# Side-chain swaps in a minibinder against a Bacteroides DUF4248 protein

The target was a DUF4248 domain-containing protein from Bacteroides.

Target sequence: MYYPDQPFLIRTYKKSELAHLYNPNVCLKVALQILRRWIVYNLPLLQELEQEGYRARNRLLSPRQVATIIRYLGEP

Starting binder sequence: NPVLSGAAAPGMSYEEQLEEELEDPTEAIKETKQMLKLVKAYYKDDSEPVRKVIKRLKKELKEYKKQRKEVKKLLKEAQQ

Backbone model:
């Protein structure tokens, strides 16, 4: 039996914070660009996020938006 | 966790507050343009979902440019 890794918590994240979690081995600017591409290249995800109040300008992601991202992209 | 904090310092001048306010629409314009570029480059079809996203992004871009123009006007007046 393995001890589990620390679980990913659904909470408010900075977009940069979440981007770093998905891609920890690149600089933050690149991590944000990758996350943006993943969202844009999944039109159902982008549309659902926009219905939940997401805009490209937002620096913060609400817990609902984070949960939606995880549902489409998986936990980081 | 009580050790987490990041509040801006109280007592910022009006000009400093405007400079901070200018950063938000400037970044919003940049991010919205990048999303618009990616959507147009990736989705080559003229489907209704794609058109809706493009229309929304263009509307947002127009609003952010208006916000930036208003803050820039106030900042210019404060610097006179």
């Amino acid at each position: 039996m393995y001890y589990p890794d620390q679980p990913f918590l659904i909470r408010t994240y900075k977009k940069s914070e979440l981007a770093h979690l998905y891609n920890p081995n690149v600089c933050l600017k690149v991590a944000l660009q990758i996350l943006r591409r993943w969202i844009v290249y999944n039109l159902p995800l982008l549309q659902e996020l926009e219905q939940e109040g997401y805009r490209a300008r937002n620096r913060l992601l609400s817990p609902r938006q984070v949960a939606t991202i995880i549902r489409y992209l998986g936990e980081p | 966790n009580p050790v987490l904090s990041g509040a801006a310092a109280p007592g910022m001048s009006y000009e400093e507050q405007l400079e901070e306010e200018l950063e938000d629409p400037t970044e919003a314009i940049k991010e919205t343009k990048q999303m618009l570029k990616l959507v147009k480059a990736y989705y080559k079809d003229d489907s209704e979902p794609v058109r809706k996203v493009i229309k929304r992004l263009k509307k947002e871009l127009k609003e952010y440019k208006k916000q930036r123009k208003e803050v820039k006007k106030l900042l210019k007046e404060a610097q006179q």

All structures and binding outcomes described here were predicted by computation, and none was measured.

## The target's helix around Val40

The first variant changed the binder's Tyr43 to His. From the loop between the binder's helices, the tyrosine had hydrogen-bonded to the backbone of target Val40 and Leu43 and rested against Leu43. The swap seemed to help predicted binding, and the variant became the parent sequence, the base for further swaps. His43 bonded to the backbone of target Val40 and Tyr41 and lay against Tyr41 and Leu43. Nearby, binder Tyr42 reached target Val40, while binder Pro49 and Val53 engaged target Gln47. The smaller ring probably let this end of the binder settle closer.

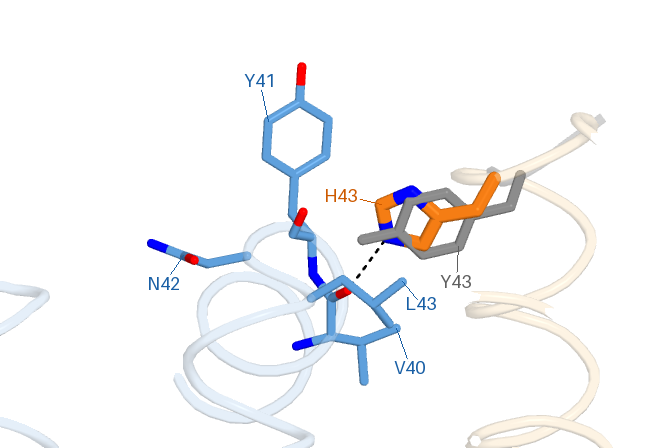
Tyr43 to His, with the old side chain in gray, the new one in orange and target Val40, Tyr41, Asn42 and Leu43 in blue. The close-ups each come from a single predicted structure, whose polar contacts are dashed; the discussion ignores those that don't recur across predictions.

Leu38 to Ile altered a residue in the binder's first helix that lay against target Arg36, Arg37 and Val40. The predicted affinity of this variant, set against the parent sequence, came out far behind, and leucine stayed. The binder could no longer be placed reliably on the target. Since the two side chains match in size, shape was the likely cause: isoleucine branches next to the backbone and suits a helix less well.

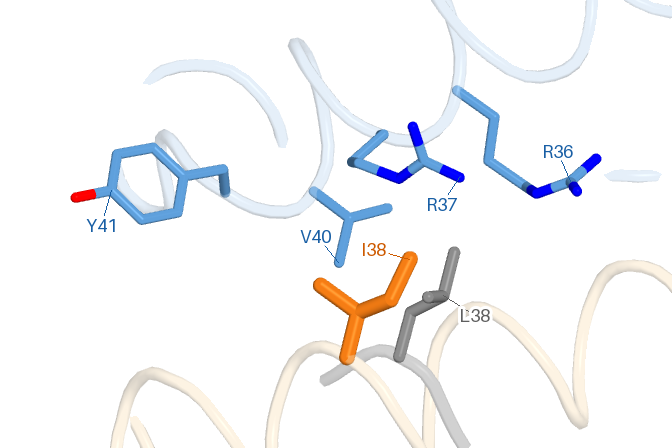
Leu38 to Ile beside target Arg36, Arg37, Val40 and Tyr41.

## The target's loop around Arg57

Asp24 to Asn removed a charge from the binder's first helix, where the aspartate had formed a salt bridge with target Arg57. Computed affinity following the swap turned out about the same, and the parent sequence was retained. Asn24 only grazed target Arg59, which suggested that the salt bridge had contributed little in this setting.

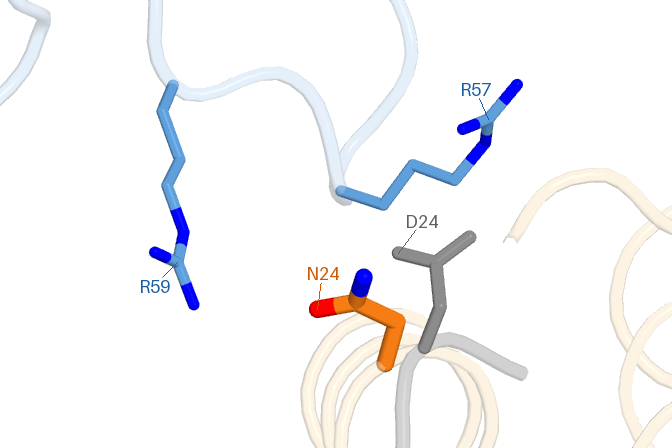
Asp24 to Asn with target Arg57 and Arg59.

Pro25 to Leu changed the adjacent binder residue, which had made no lasting contact with the target. The swap seemed to help modelled binding greatly and was carried forward. Leu25 lay against target Arg57, which also gained a salt bridge from binder Glu21. Binder Glu31 and Arg56 picked up packing against target Arg36 and Arg55, respectively. Leucine can cover the hydrocarbon stem of an arginine, and removing proline may also have relaxed the helix backbone.

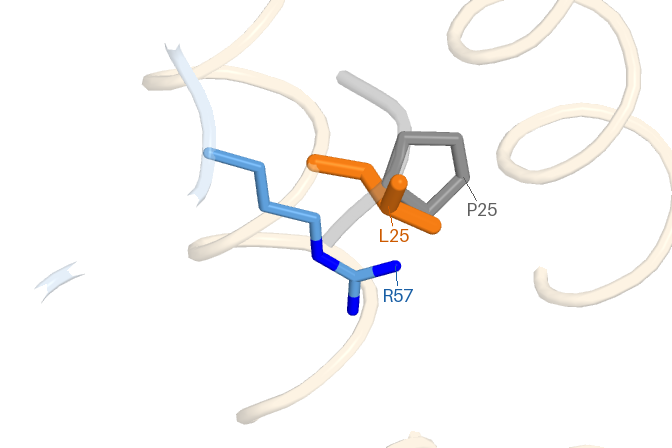
Pro25 to Leu next to target Arg57.

One variant combined Asp24 to Tyr, Leu25 to Tyr, His43 to Val and Pro49 to His. Binder Asp24 had paired with target Arg57 and Arg59, and Leu25 had covered the first of these. At the other end, binder His43 had bonded to the backbone of target Val40 and Tyr41, and the backbone of Pro49 to target Gln47. Against the parent sequence, predicted affinity came out far behind, and the variant was dropped. No trustworthy complex emerged. Both ends of the interface had been altered, so no single swap could be blamed.

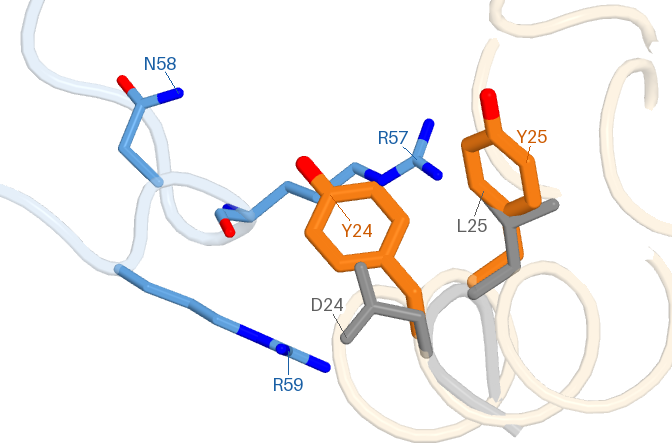
Asp24 to Tyr and Leu25 to Tyr, laid onto the parent's pose, with target Arg57, Asn58 and Arg59.

Glu60 to Asp shortened an acid in the binder's second helix that had leaned on target Arg55 and bonded to the backbone of target Ala56. Expected affinity afterward turned out essentially unchanged, and glutamate was kept. Asp60 formed a salt bridge with target Arg55, which plausibly made up for the contacts it gave up.

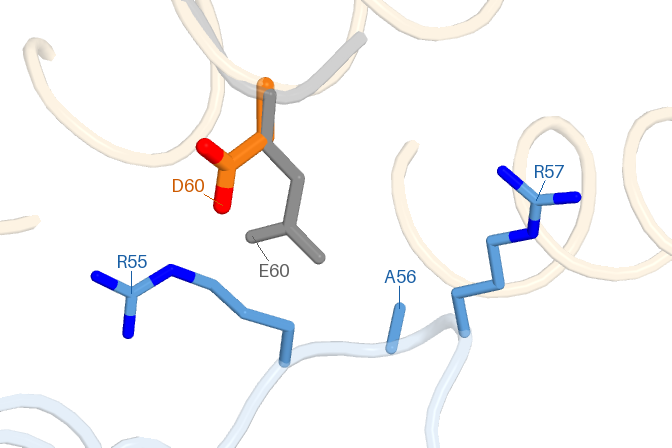
Glu60 to Asp with target Arg55, Ala56 and Arg57.

Tyr64 to His, further along that helix, replaced a ring that had rested on target Arg57 and hydrogen-bonded to its backbone. This seemed to hurt predicted binding and was not adopted. His64 kept the packing but lost the hydrogen bond, probably for lack of reach. Binder Glu60 gained a bond to the same backbone, apparently without making good the loss.

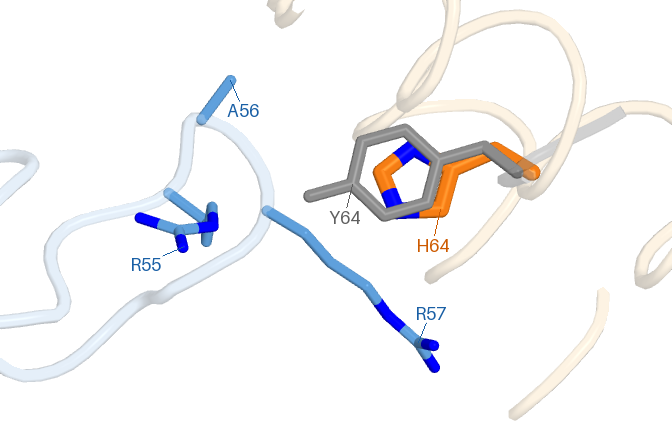
Tyr64 to His near target Arg55, Ala56 and Arg57.

## Both ends of the interface

Leu25 to Glu, Val39 to Glu, Tyr42 to Arg and Val50 to Phe were made together in the binder. Leu25 had touched target Arg57, Val39 and Tyr42 had both covered target Val40, Tyr42 had also met target Tyr41, and Val50 had brushed target Leu43. The variant's computed affinity came out far behind that of the parent sequence, which was kept. Its placement on the target was uncertain. Putting charges at three packing positions was a likely cause, although their effects could not be separated.

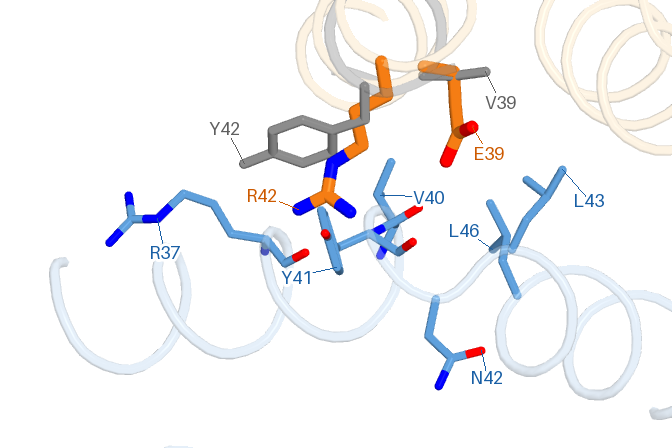
Val39 to Glu and Tyr42 to Arg, laid onto the parent's pose, with target Arg37, Val40, Tyr41, Asn42, Leu43 and Leu46.

His43 to Glu replaced the binder loop residue that bonded to the backbone of target Val40 and Tyr41 and sat against target Tyr41 and Leu43. Predicted affinity following the swap turned out far lower, so histidine remained. No dependable binding arrangement was found. Histidine and tyrosine both offer a ring and a hydrogen-bond donor, whereas charged glutamate has neither and was probably a poor partner for backbone carbonyls.

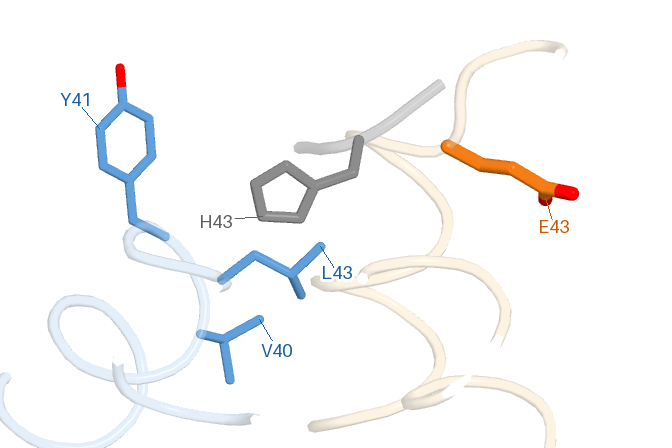
His43 to Glu, laid onto the parent's pose, with target Val40, Tyr41 and Leu43.

Glu21 to Asp trimmed a residue in the binder's first helix that had formed a salt bridge with target Arg57. The swap appeared to weaken modelled binding and was discarded. Asp21 made only glancing contact with the arginine, suggesting that the charge needed the longer side chain to reach its partner.

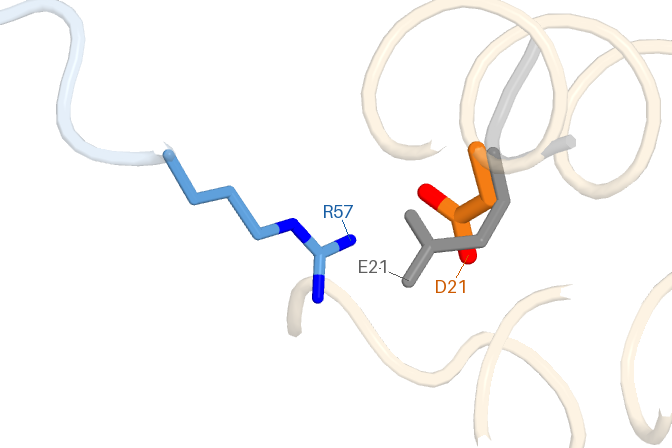
Glu21 to Asp beside target Arg57.

The next variant joined His43 to Ile with three swaps in the binder's second helix: Arg56 to His, Leu57 to His and Glu60 to Tyr. His43 had held the target backbone at Val40 and Tyr41, binder Arg56 and Glu60 had lain against target Arg55, and binder Leu57 had skimmed target Glu50. Its predicted affinity fell far behind that of the parent sequence, and it was set aside. The complex could not be modelled with confidence. Isoleucine cannot make histidine's side-chain hydrogen bonds, but the other swaps may also have contributed.

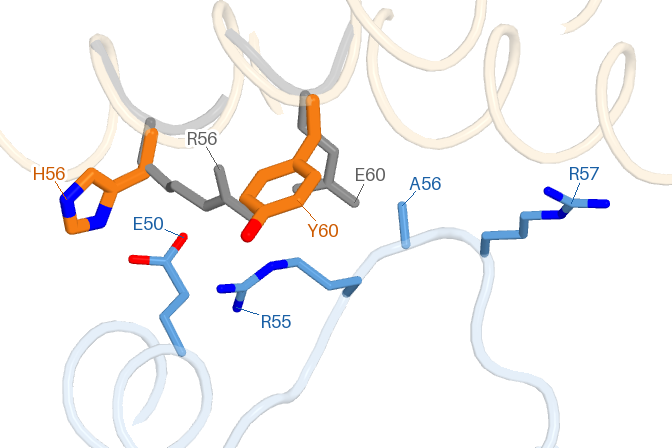
Binder Glu60 to Tyr and Arg56 to His, laid onto the parent's pose, with target Glu50, Arg55, Ala56 and Arg57.

Ala28 to Asp placed an acid in the binder's first helix where a methyl group had sat against target Arg57. Computed affinity turned out far lower, and alanine was retained. Asp28 still touched that arginine and gained a salt bridge to target Arg59, while binder Arg56 gained one to target Glu50. However, binder Leu25, Pro49 and Glu60 lost contacts with target Arg57, Gln47 and Arg55, respectively. The larger, charged side chain may have shifted the binder at a cost that the new salt bridges could not repay.

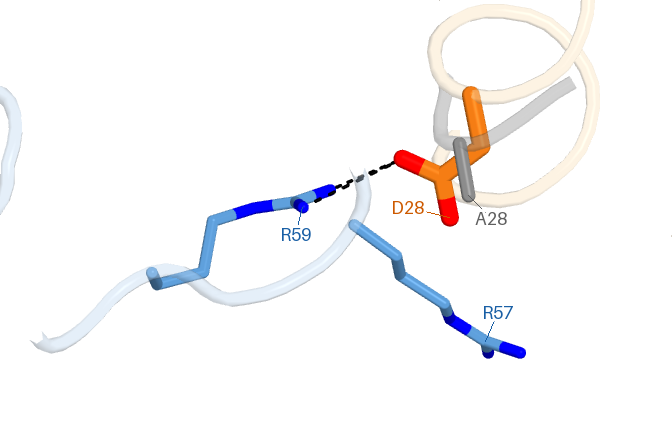
Ala28 to Asp with target Arg57 and Arg59.

Ala28 to Thr, Leu38 to Pro, Glu60 to Asp and Tyr64 to Asn came as a set. Binder Ala28 and Tyr64 had contacted target Arg57, Leu38 had met target Arg36, Arg37 and Val40, and Glu60 had engaged target Arg55 and Ala56. The set seemed to hurt predicted binding severely and was rejected. It yielded no credible docked structure. A proline within the helix was an obvious suspect, though it was never tested alone.

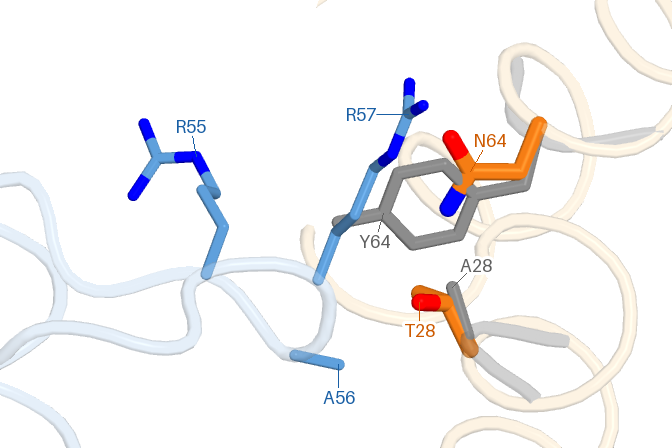
Ala28 to Thr and Tyr64 to Asn, laid onto the parent's pose, with target Arg55, Ala56 and Arg57.

Another variant carried Glu21 to Leu, Asp24 to Asn, Thr32 to Phe and Val50 to Ala. Both binder acids had paired with target Arg57, and Asp24 with target Arg59 too, while Thr32 and Val50 had lightly touched target Ala56 and Leu43, respectively. Compared with the parent sequence, its expected affinity came out far behind, and it went no further. Its position on the target was unresolved. Losing both acids at once, or crowding the target's loop with phenylalanine, could have been responsible.

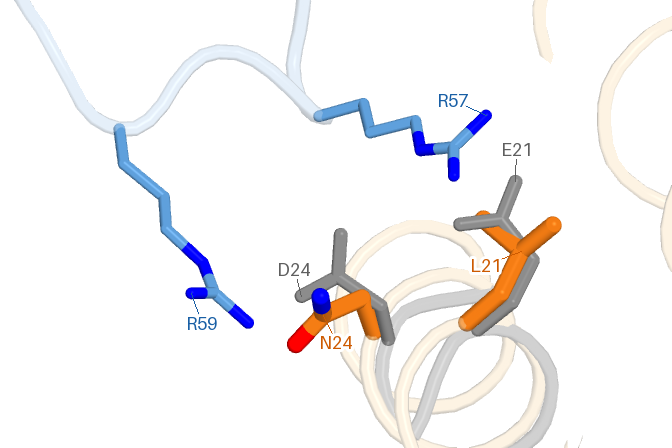
Asp24 to Asn and Glu21 to Leu, laid onto the parent's pose, with target Arg57 and Arg59.

## The target's charged residues from Arg36 to Arg59

Gln34 to Met changed a residue of the binder's first helix that lay along target Arg36. Modelled affinity following the swap turned out about the same, and glutamine stayed. Met34 rested on the same arginine, so a flexible side chain of similar length seemed sufficient, whether polar or not.

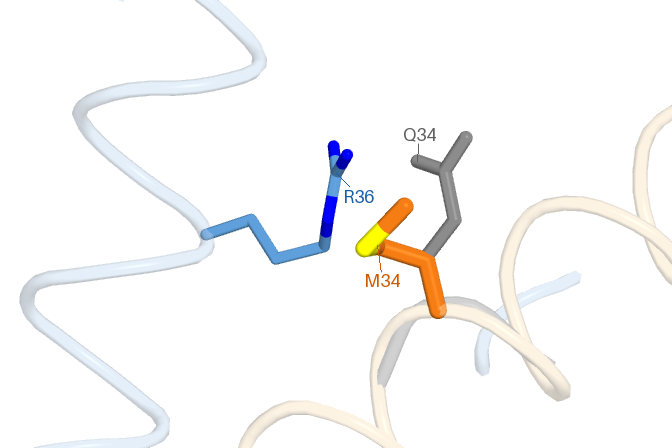
Gln34 to Met next to target Arg36.

Binder Arg56 to His removed a positive charge that had pressed against the similarly charged target Arg55. The swap seemed to hurt computed binding and was not kept. His56 lay against target Glu50 instead. The packing offered by the long arginine may have been worth more than relief from repulsion.

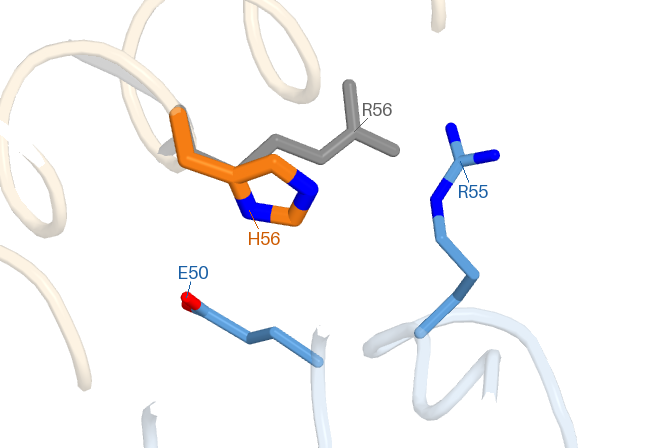
Binder Arg56 to His with target Glu50 and Arg55.

Glu20 to Asp, Asp24 to Asn and Glu31 to Thr in the binder's first helix were combined with Gln67 to Asp in its second. Glu20 had lacked a stable partner, and Asp24 had formed salt bridges with target Arg57 and Arg59. Binder Glu31 had paired with target Arg36 and touched target Ala56, and binder Gln67 had hydrogen-bonded to target Arg57. The predicted affinity of this variant, set against the parent sequence, came out ahead, and all four swaps were carried forward.

Binder Asp20 and Asp67 formed salt bridges with target Arg59 and Arg57, respectively. Asn24 hydrogen-bonded to target Arg59 and the backbone of target Arg57, while Thr31 kept its predecessor's packing without the salt bridge. The backbone of binder Val3 also bonded to target Arg57, although some packing on target Arg36 and Arg55 was lost elsewhere. A better spread of polar partners around the target's loop may explain the gain, but no swap could be credited alone.

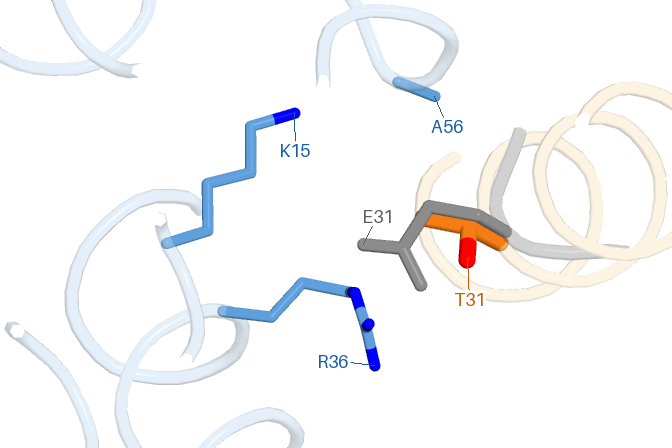
Glu31 to Thr with target Lys15, Arg36 and Ala56.

Asn24 to Gln lengthened the binder amide that now bonded to target Arg59 and the backbone of target Arg57. Predicted affinity following the swap turned out lower, and asparagine remained. Gln24 still lay against target Arg59 but made neither hydrogen bond, probably because the extra methylene carried the amide out of position.

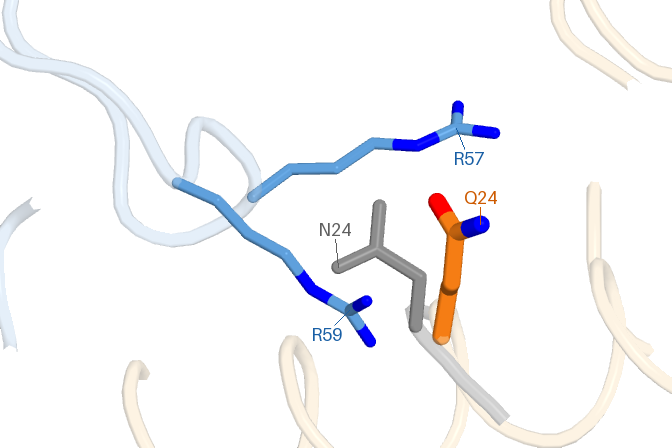
Asn24 to Gln beside target Arg57 and Arg59.

Lys30 to Glu, Thr32 to Gly, Glu60 to Asp and Val71 to Thr spanned both binder helices. Lys30 and Val71 had made no persistent target contact, Thr32 had grazed target Ala56, and Glu60 had paired with target Arg55 while lying near the like charge of target Glu50. Together the swaps seemed not to matter for predicted binding, and the parent sequence stood. Asp60 kept the salt bridge, and the other three had little or no contact. Target Arg57 gained a salt bridge from binder Glu63 and lost its packing with binder Leu25, changes that may have offset each other.

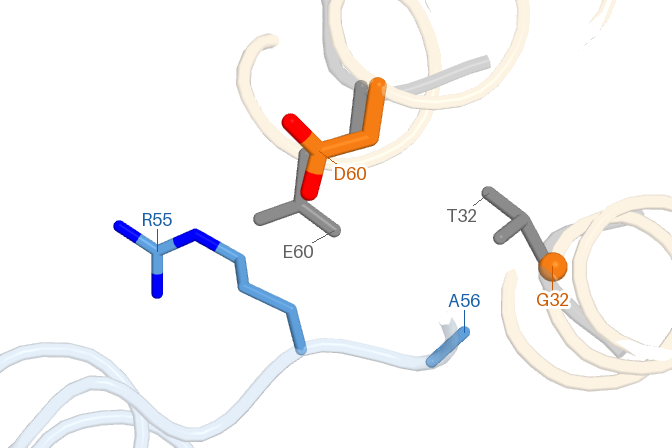
Glu60 to Asp and Thr32 to Gly with target Arg55 and Ala56.

## The interface as a whole

The best design overall carried Glu20 to Asp, Asp24 to Asn, Pro25 to Leu, Glu31 to Thr, Tyr43 to His and Gln67 to Asp. It was predicted to bind far better than the starting sequence, and its interface was modelled with confidence.

Final binder sequence: NPVLSGAAAPGMSYEEQLEDELENLTEAIKTTKQMLKLVKAYHKDDSEPVRKVIKRLKKELKEYKKDRKEVKKLLKEAQQ

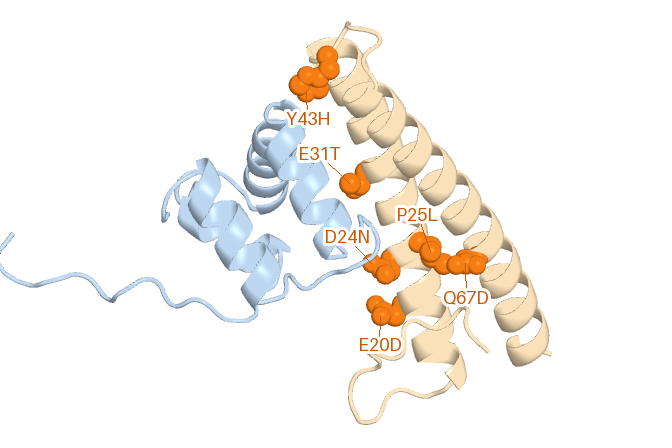
The final complex, with the target in pale blue, the binder in pale orange and side chains that differ from the start as orange spheres.

At the target's loop, the predictions favored surrounding Arg57 and Arg59 with both packing and polar partners. On the binder, this meant leucine rather than proline at 25, a small alanine at 28, tyrosine at 64 and the reach of glutamate at 21. Asparagine was preferred to glutamine at 24, while aspartates at 20 and 67 were supported only as part of a group. Facing target Arg55, either acid served at binder position 60, and arginine was favored over histidine at 56.

Around target Val40, Tyr41 and Leu43, the predictions favored leucine at binder position 38 and a compact ring able to donate hydrogen bonds at 43, with binder Val39 and Tyr42 completing the packing. They argued against isoleucine at 38 and an acid at 43. An acid at 28 was also strongly disfavored despite gaining a salt bridge, so even on this arginine-rich surface, negative charge appeared useful only where its side chain fitted.